The target was S100 calcium binding protein, beta (neural), from Cyprinodontiformes.

Target sequence: MSELENAMATIIAVFQKYSEREGDKHKLKKSELKDLLHDELPDLMAHVKDQSTLDSLMESLDADGDSECNFQEFMTFVSVVTACCHEFFEHEDE

Starting nanobody binder, numbered sequentially like the target: QVQLQESGGGLVQAGGSLRLSCAASGSSDLILRMGWYRQAPGKQREFVAISFLELERSAGSVKGRFTISRDNAKNTVYLQMNSLEPEDTAVYYCNVRLITGEYWGQGTQVTVSA

Computed backbone of the complex, before any changes:
Amino acid sequence: MSELENAMATIIAVFQKYSEREGDKHKLKKSELKDLLHDELPDLMAHVKDQSTLDSLMESLDADGDSECNFQEFMTFVSVVTACCHEFFEHEDE
Amino acid sequence: QVQLQESGGGLVQAGGSLRLSCAASGSSDLILRMGWYRQAPGKQREFVAISFLELERSAGSVKGRFTISRDNAKNTVYLQMNSLEPEDTAVYYCNVRLITGEYWGQGTQVTVSA
């Protein structure tokens, strides 16, 4: 399995690790998403100092207002954050 | 859906200061990245400053003179421009990235006279 295929499988496995805890095993509730962000993205979250920013991020991932995050919404988040990180690093030496 | 309102541009003498504002409306979603870009006549649009979450970066040509900041409660990003030079003359564009999409302002003219 290629490096990219392994990365994709890892993203899926991480989502399932938290979504399978309680309730709908195919969705992340707010508490599960919060745990995922802190445990799996600690370096990113270290740059989020304001609790209101974290609360806003959690609300943005709930696009349909059901207080849960499905896999498509999670993948959109991963995509957007990765693109933002990539852009930010492009300016590192400016 | 999302609308950006830019303000604060204008004419200023070299050495002067301006503060640009960009207010986002039409969504309560978190703005993940806010940025300022500029385009002088006959040139490509160039990076000026970005804020990603709470991290900030600026272009080398404006470092130390321009400061980006944000007010998440107002969904507003600012660009404080100090020690302006004629070479800073350009149309300045606000850019925001939400989970749902990327949006650009209409641009605001900044003109720095010698």
């Amino acid at each position: 399995m290629s490096e990219l295929e392994n990365a994709m499988a890892t993203i899926i496995a991480v989502f399932q690790k938290y979504s399978e805890r309680e309730g709908d095993k195919h969705k992340l509730k707010k508490s599960e998403l919060k745990d995922l962000l802190h445990d799996e993205l600690p370096d990113l979250m270290a740059h989020v100092k304001d609790q209101s920013t974290l609360d806003s991020l959690m609300e943005s991932l709930d696009a349909d207002g059901d207080s849960e995050c499905n896999f498509q919404e999670f993948m959109t988040f991963v995509s957007v954050v990765t693109a933002c990180c990539h852009e930010f690093f492009e300016h590192e030496d400016e | 859906q999302v609308q950006l309102q830019e303000s604060g541009g204008g004419l200023v003498q070299a050495g002067g200061s301006l503060r640009l504002s960009c207010a986002a409306s039409g969504s309560s979603d978190l703005i993940l990245r806010m940025g300022w870009y500029r385009q002088a006549p006959g040139k490509q649009r160039e990076f000026v400053a970005i804020s990603f979450l709470e991290l900030e970066r600026s272009a080398g040509s404006v470092k130390g003179r321009f400061t980006i900041s944000r007010d998440n409660a107002k969904n507003t990003v600012y660009l404080q421009m100090n020690s302006l030079e004629p070479e800073d003359t350009a149309v300045y564009y606000c850019n925001v990235r939400l989970i749902t999409g990327e949006y650009w302002g209409q641009g605001t003219q900044v003109t720095v006279s010698a």

Every structure and outcome here was computed, and none was confirmed by experiment.

## Step 1: Positions 57 and 99

The binder received R to S at position 57 and I to R at position 99. Predicted binding worsened against the starting design, which remained the reference.

Binder R57, in CDR2, had packed against target F88 and H91, while I99, in CDR3, lay on target L61 and F77. The variant could not be placed confidently. Shortening one side chain and putting a charge against a hydrophobic patch could each have hurt.

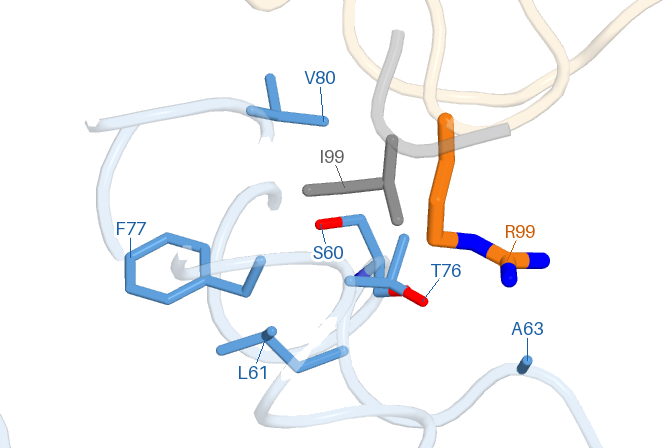
I to R at position 99 near target L61, F77 and V80, with the old side chain gray, the new one orange and target residues blue. Here and below, any dashes link polar atoms that lie close in one sampled model; a bond that most other predictions lack is treated as absent in the text.

## Step 2: Positions 30, 50 and 54

This step tried L to I at position 30, I to T at position 50 and E to L at position 54. Modelled binding dropped sharply.

Binder L30, in CDR1, had rested on target T53, S56 and L57, with a backbone hydrogen bond to S60. In CDR2, I50 had touched target F88 and H91, and E54 had hydrogen-bonded to the backbone of target K49 and D50. No reliable pose emerged, but leucine's side chain cannot make those hydrogen bonds, and threonine offers less hydrophobic surface.

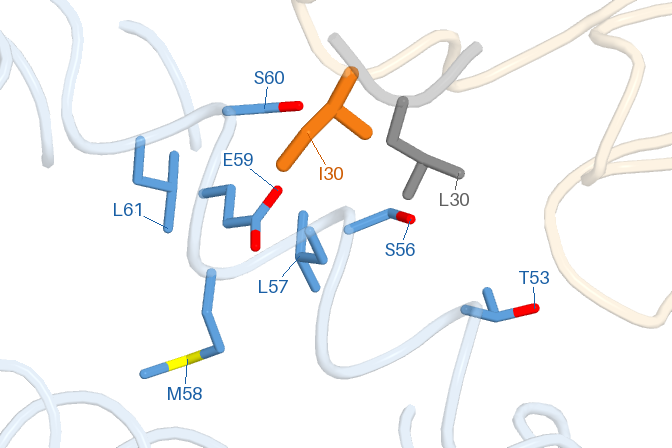
L to I at position 30, laid onto the earlier pose, beside target T53, S56, L57 and S60.

## Step 3: Positions 30, 54 and 97

A variant with L to P at position 30, E to I at position 54 and R to L at position 97 was predicted to bind far less avidly than the reference.

Its placement was uncertain. Proline restricts the backbone and may have distorted CDR1 near target S60. Binder position 54 again lost its polar group, and R97, in CDR3 against target V80, lost its charge and reach.

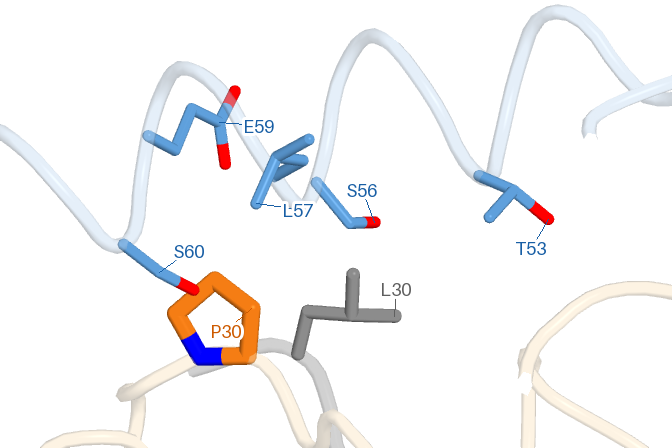
L to P at position 30, laid onto the earlier pose, beside target S56, L57 and S60.

## Step 4: Positions 52 and 58

Per the model, F to M at position 52 with S to K at position 58 probably lowered affinity.

Binder F52 had nestled among target L44, C84, C85 and F88, whereas S58, also in CDR2, only grazed target E94. Flexible methionine may have filled that hydrophobic site less well than a flat ring, though there was no dependable pose to check.

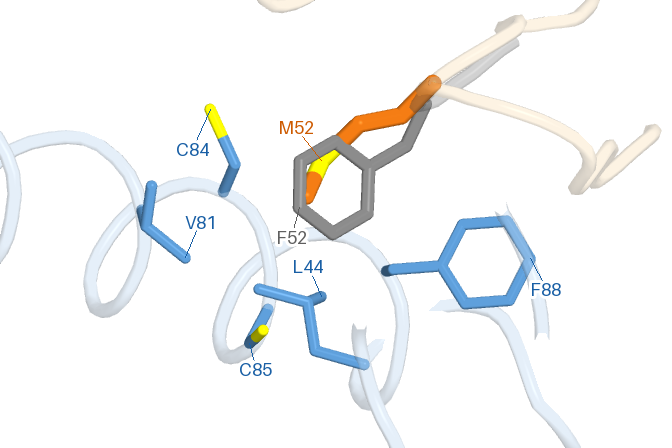
F to M at position 52, laid onto the earlier pose, among target L44, C84, C85 and F88.

## Step 5: Positions 28 and 54

S to K at position 28 and E to D at position 54, compared with the reference, produced tighter predicted binding. This design became the reference.

Binder E54 had bonded to the target backbone but sat near the like-charged target D50. The shorter D54 instead formed a hydrogen bond with target H47 and a salt bridge with K49, plausibly a better position for the acid. Binder L53 shifted from target V48 to H47, I99 gained target S60, and F52 lost target L44. Position 28, in CDR1, made no steady contact before or after, although its contribution was not tested separately.

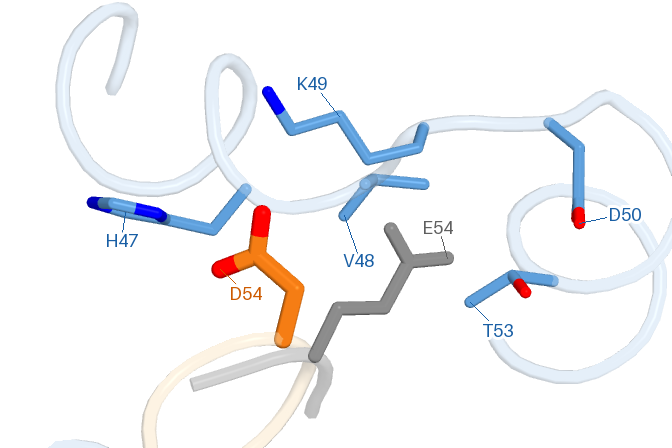
E to D at position 54 beside target H47, K49 and D50.

## Step 6: Positions 30 and 99

With the new reference as baseline, L to Y at position 30 and I to Y at position 99 greatly lowered predicted affinity.

Binder L30 had packed on target S56 and L57, and I99 on target S60, T76 and F77. The model found no convincing arrangement, perhaps because two bulky rings crowded these neighbouring sites.

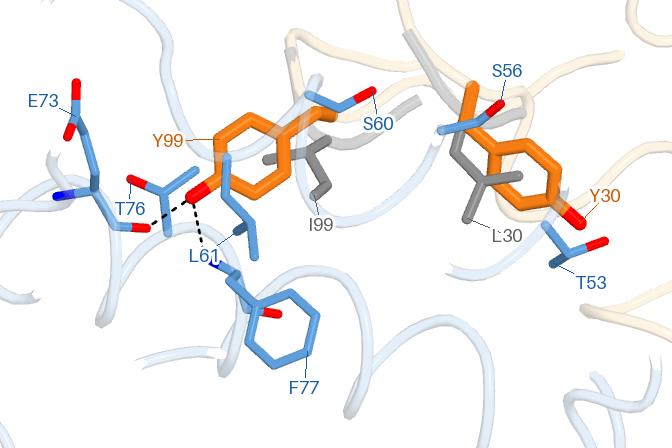
L to Y at position 30 and I to Y at position 99, near target S56, S60, T76 and F77.

## Step 7: Positions 55 and 58

For L to I at position 55 with S to H at position 58, the computed verdict was much worse binding.

Binder L55, in CDR2, had lain against target H47 and F88. Isoleucine is the same size but branches next to the backbone, which may have spoiled that fit. Binder S58 had little contact to lose, though histidine added bulk. The pose was too uncertain to separate these possibilities.

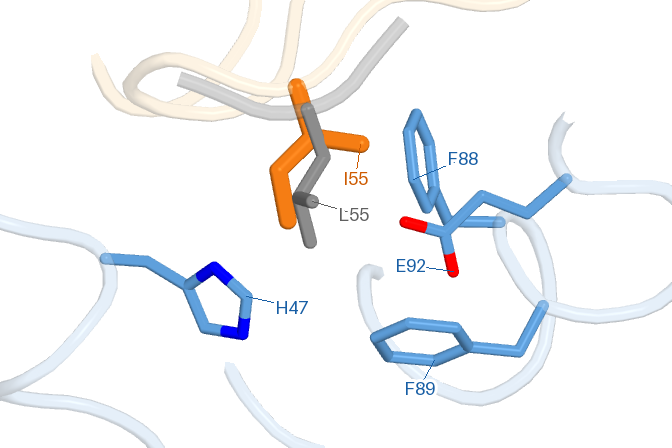
L to I at position 55 beside target H47 and F88.

## Step 8: Positions 53 and 59

Next came L to V at position 53 and A to V at position 59, both in CDR2. Binding fell, per the model.

Binder L53 had reached target L44 and H47, but the shorter V53 touched only V48. Binder V59 made fuller contact with target E94, and F52 regained target L44. However, I99 left target S60, and D54 lost its salt bridge to target K49. Shortening position 53 may have unsettled the neighbouring acid.

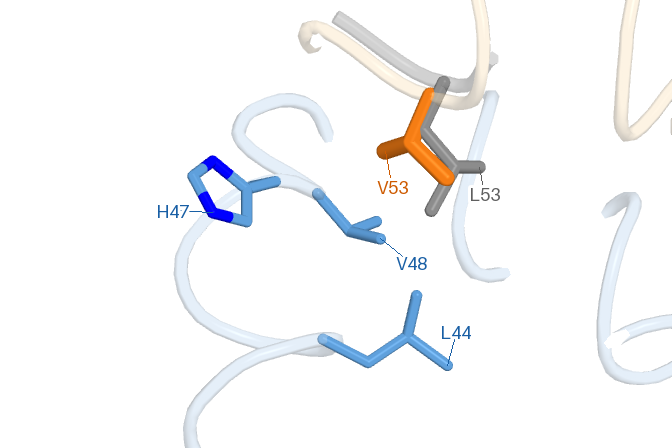
L to V at position 53 near target L44, H47 and V48.

## Step 9: Positions 32 and 99

The variant with L to S at position 32 and I to T at position 99 was expected to bind less avidly than the reference.

Binder L32, in CDR1, had covered target V80 and V81, near where I99 met target F77. Both swaps brought hydroxyl groups to a largely nonpolar surface. That was a plausible cost, although the variant had no trustworthy pose.

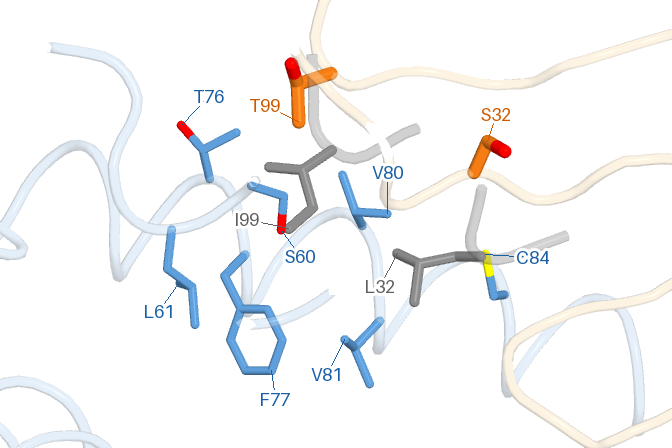
L to S at position 32 and I to T at position 99, near target F77, V80 and V81.

## Step 10: Positions 57 and 99

According to the model, R to V at position 57 with I to Y at position 99 probably reduced affinity.

Binder V57 kept arginine's neighbours, target F88, H91 and E92, but without a positive charge to complement E92. Binder Y99 left target S60, kept T76 and F77, reached L61 and E73, and hydrogen-bonded to the E73 backbone. Meanwhile binder F52 lost target F88, which may have outweighed the gains. Since step 6 also contained Y99, its larger drop suggested that Y30 was more disruptive than V57.

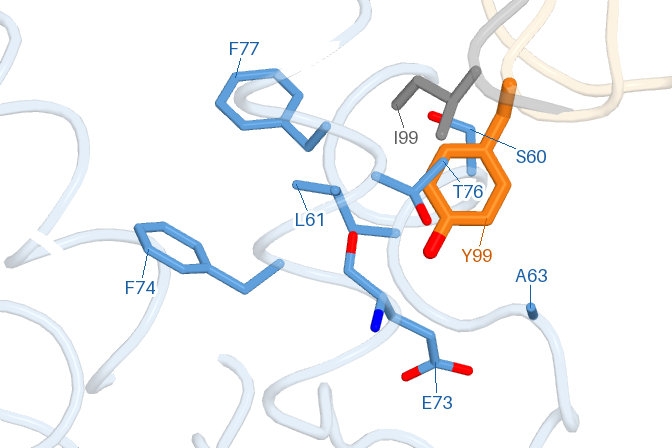
I to Y at position 99 near target L61, E73, T76 and F77.

## Step 11: Positions 30 and 54

Relative to the reference, L to N at position 30 and D to Y at position 54 gave far looser predicted binding.

The complex could not be modelled with confidence. Asparagine put a polar amide where binder L30 had met target L57, and tyrosine removed the charge that paired with target K49. Either could have explained the loss.

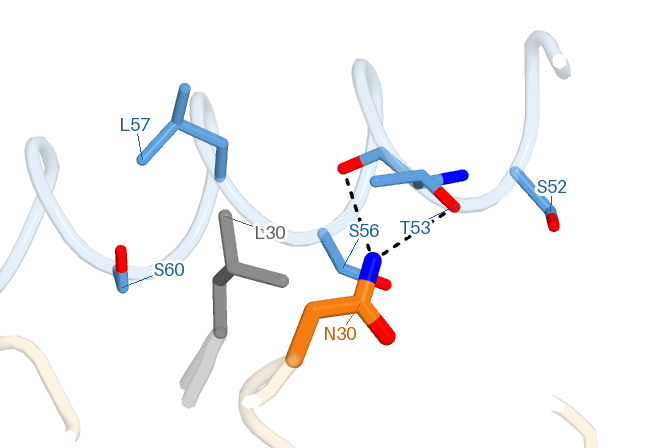
L to N at position 30 beside target S56, L57 and S60.

## Step 12: Positions 58 and 99

Taking the reference as baseline, S to T at position 58 and I to H at position 99 cut predicted affinity steeply.

No clear binding mode appeared. Histidine's polar ring may have suited target F77 less well than isoleucine had. Binder S58 had only brushed target E94, so its contacts offered no explanation.

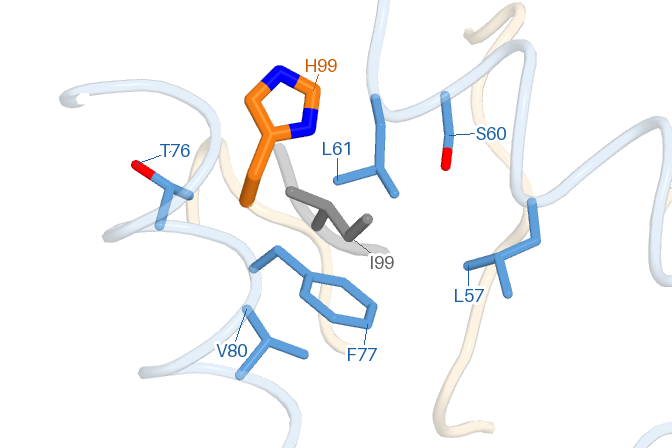
I to H at position 99 near target S60, T76 and F77.

## Step 13: Positions 29 and 33

After D to H at position 29 and R to T at position 33, both in CDR1, predicted binding improved. The pair was carried forward in a new reference.

Binder D29 had touched target S60, and H29 reached E59 as well. Removing a negative charge beside that glutamate may have helped. Binder T33 gave up arginine's salt bridge with target E87 and packed on C84. In this design binder R97 paired with E87, which may have made R33 dispensable.

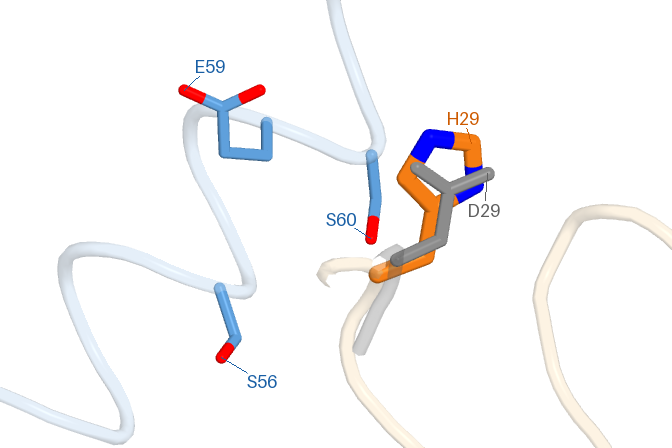
D to H at position 29 beside target E59 and S60.

## Step 14: Positions 54 and 97

D to G at position 54 was tried with R to E at position 97, and modelled binding fell heavily.

Binder G54 lost the hydrogen bond to target H47 and the salt bridge to K49, keeping only a faint touch on H47. Binder E97 retained target C84 but lost V80 and faced E87 with a like charge. Binder T33 also slipped off C84. The drop was consistent with losing two charge pairs and adding a repulsion.

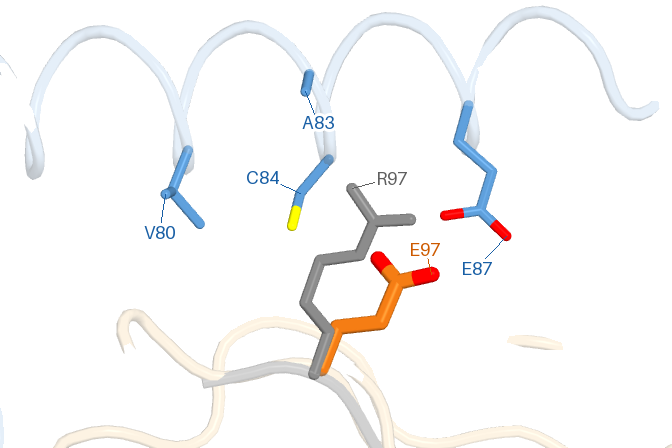
R to E at position 97 near target V80, C84 and E87.

## Step 15: Positions 32, 33 and 54

Combining L to G at position 32, T to A at position 33 and D to F at position 54 gave a variant predicted to bind much less avidly than the reference.

The first two swaps trimmed binder side chains that had covered target V80, V81 and C84, and the third removed the acid facing target K49. With no settled pose, the loss could not be divided among them.

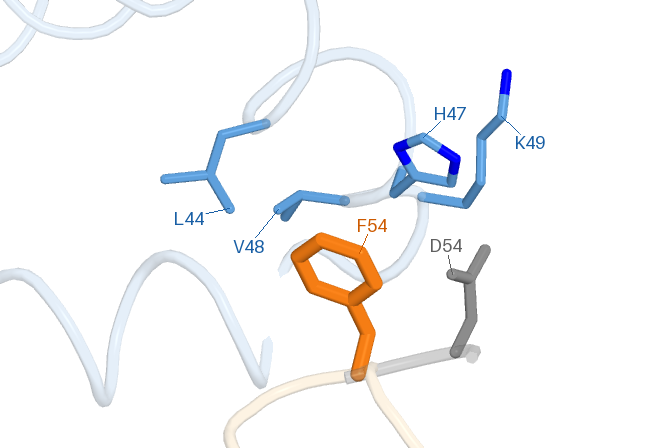
D to F at position 54 near target H47 and K49.

## Step 16: Positions 50, 55 and 99

Per the model, I to F at position 50, L to M at position 55 and I to L at position 99 probably boosted affinity. All three entered the reference.

Each binder residue kept its target partners: E87, F88 and H91 for F50; H47 and F88 for M55; and S60, F77 and V80 for L99. Binder R97 lost target C84. The contacts therefore did not explain the gain. These hydrophobic swaps may simply have fitted the same surfaces more snugly.

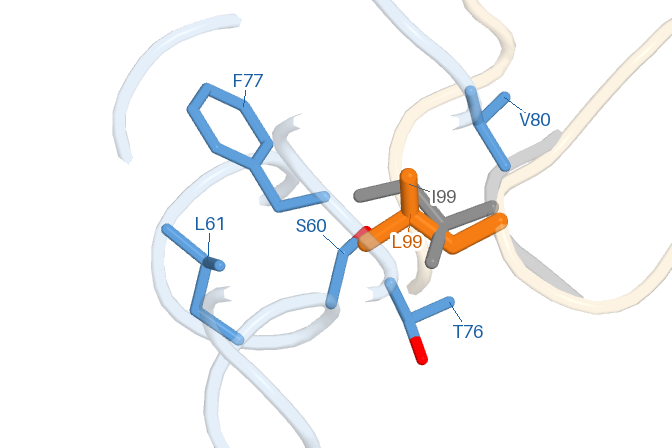
I to L at position 99 beside target S60, F77 and V80.

## Step 17: Positions 28, 55 and 97

Against the reference, K to Q at position 28, M to T at position 55 and R to K at position 97 yielded much looser computed binding.

Binder K28 had by now reached target E59. Q28 lost that contact but kept the backbone hydrogen bond to target S56. Binder H29 also left target E59 and S60, and L30 lost a backbone bond to target S56. Binder T55 held target F88 but not H47, while K97 traded packing on target V80 for a salt bridge with E87. That bridge apparently could not offset the scattered losses.

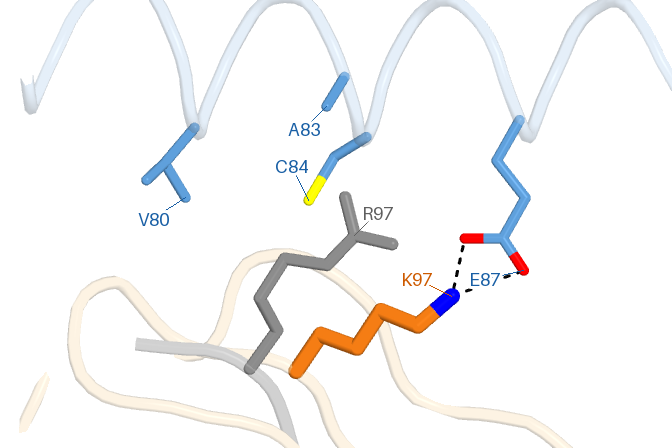
R to K at position 97 near target V80 and E87.

## What the predictions favor

The best design came from step 16 and carried K28, H29, T33, F50, D54, M55 and L99. It was predicted to bind far better than the start, with moderate confidence in its interface.

Final sequence: QVQLQESGGGLVQAGGSLRLSCAASGSKHLILTMGWYRQAPGKQREFVAFSFLDMERSAGSVKGRFTISRDNAKNTVYLQMNSLEPEDTAVYYCNVRLLTGEYWGQGTQVTVSA

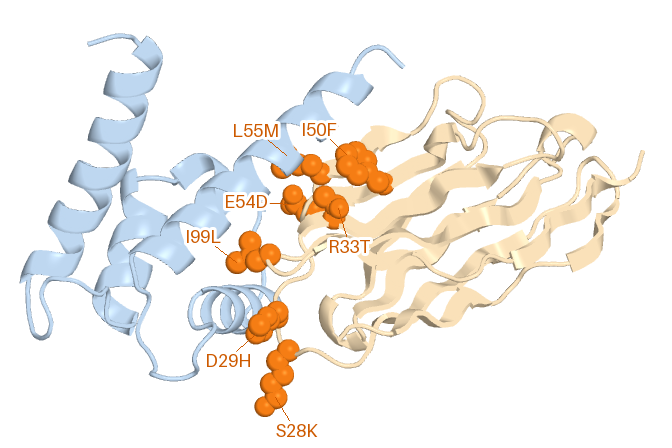
The whole final complex, with the target pale blue, the binder pale orange and side chains differing from the start as orange spheres.

Because swaps always came in groups, these preferences were inferences. The predictions favored hydrophobic cover along the target's helices: binder L30 on target S56 and L57, L32 and L99 around target F77, V80 and V81, and T33 on target C84. Around target F88 they favored aromatic F50 and F52 and the long side chains of M55 and R57, with binder L53 against target H47.

Among polar contacts, they favored a short acid at binder position 54 for target H47 and K49, and K28 and H29 beside target E59. Binder R97 stayed on target V80, near E87. The untested framework residues Y37, F47 and N72 also contributed contacts, to target E87, H91 and T53 respectively.

The predictions disfavored variants that replaced binder L30 or R97, removed the acid at 54, shrank 32, 53 or 57, put β-branched residues at 55, or placed polar or charged groups at 99. Changes at 58 also appeared only in poorer designs, for reasons the contacts did not reveal.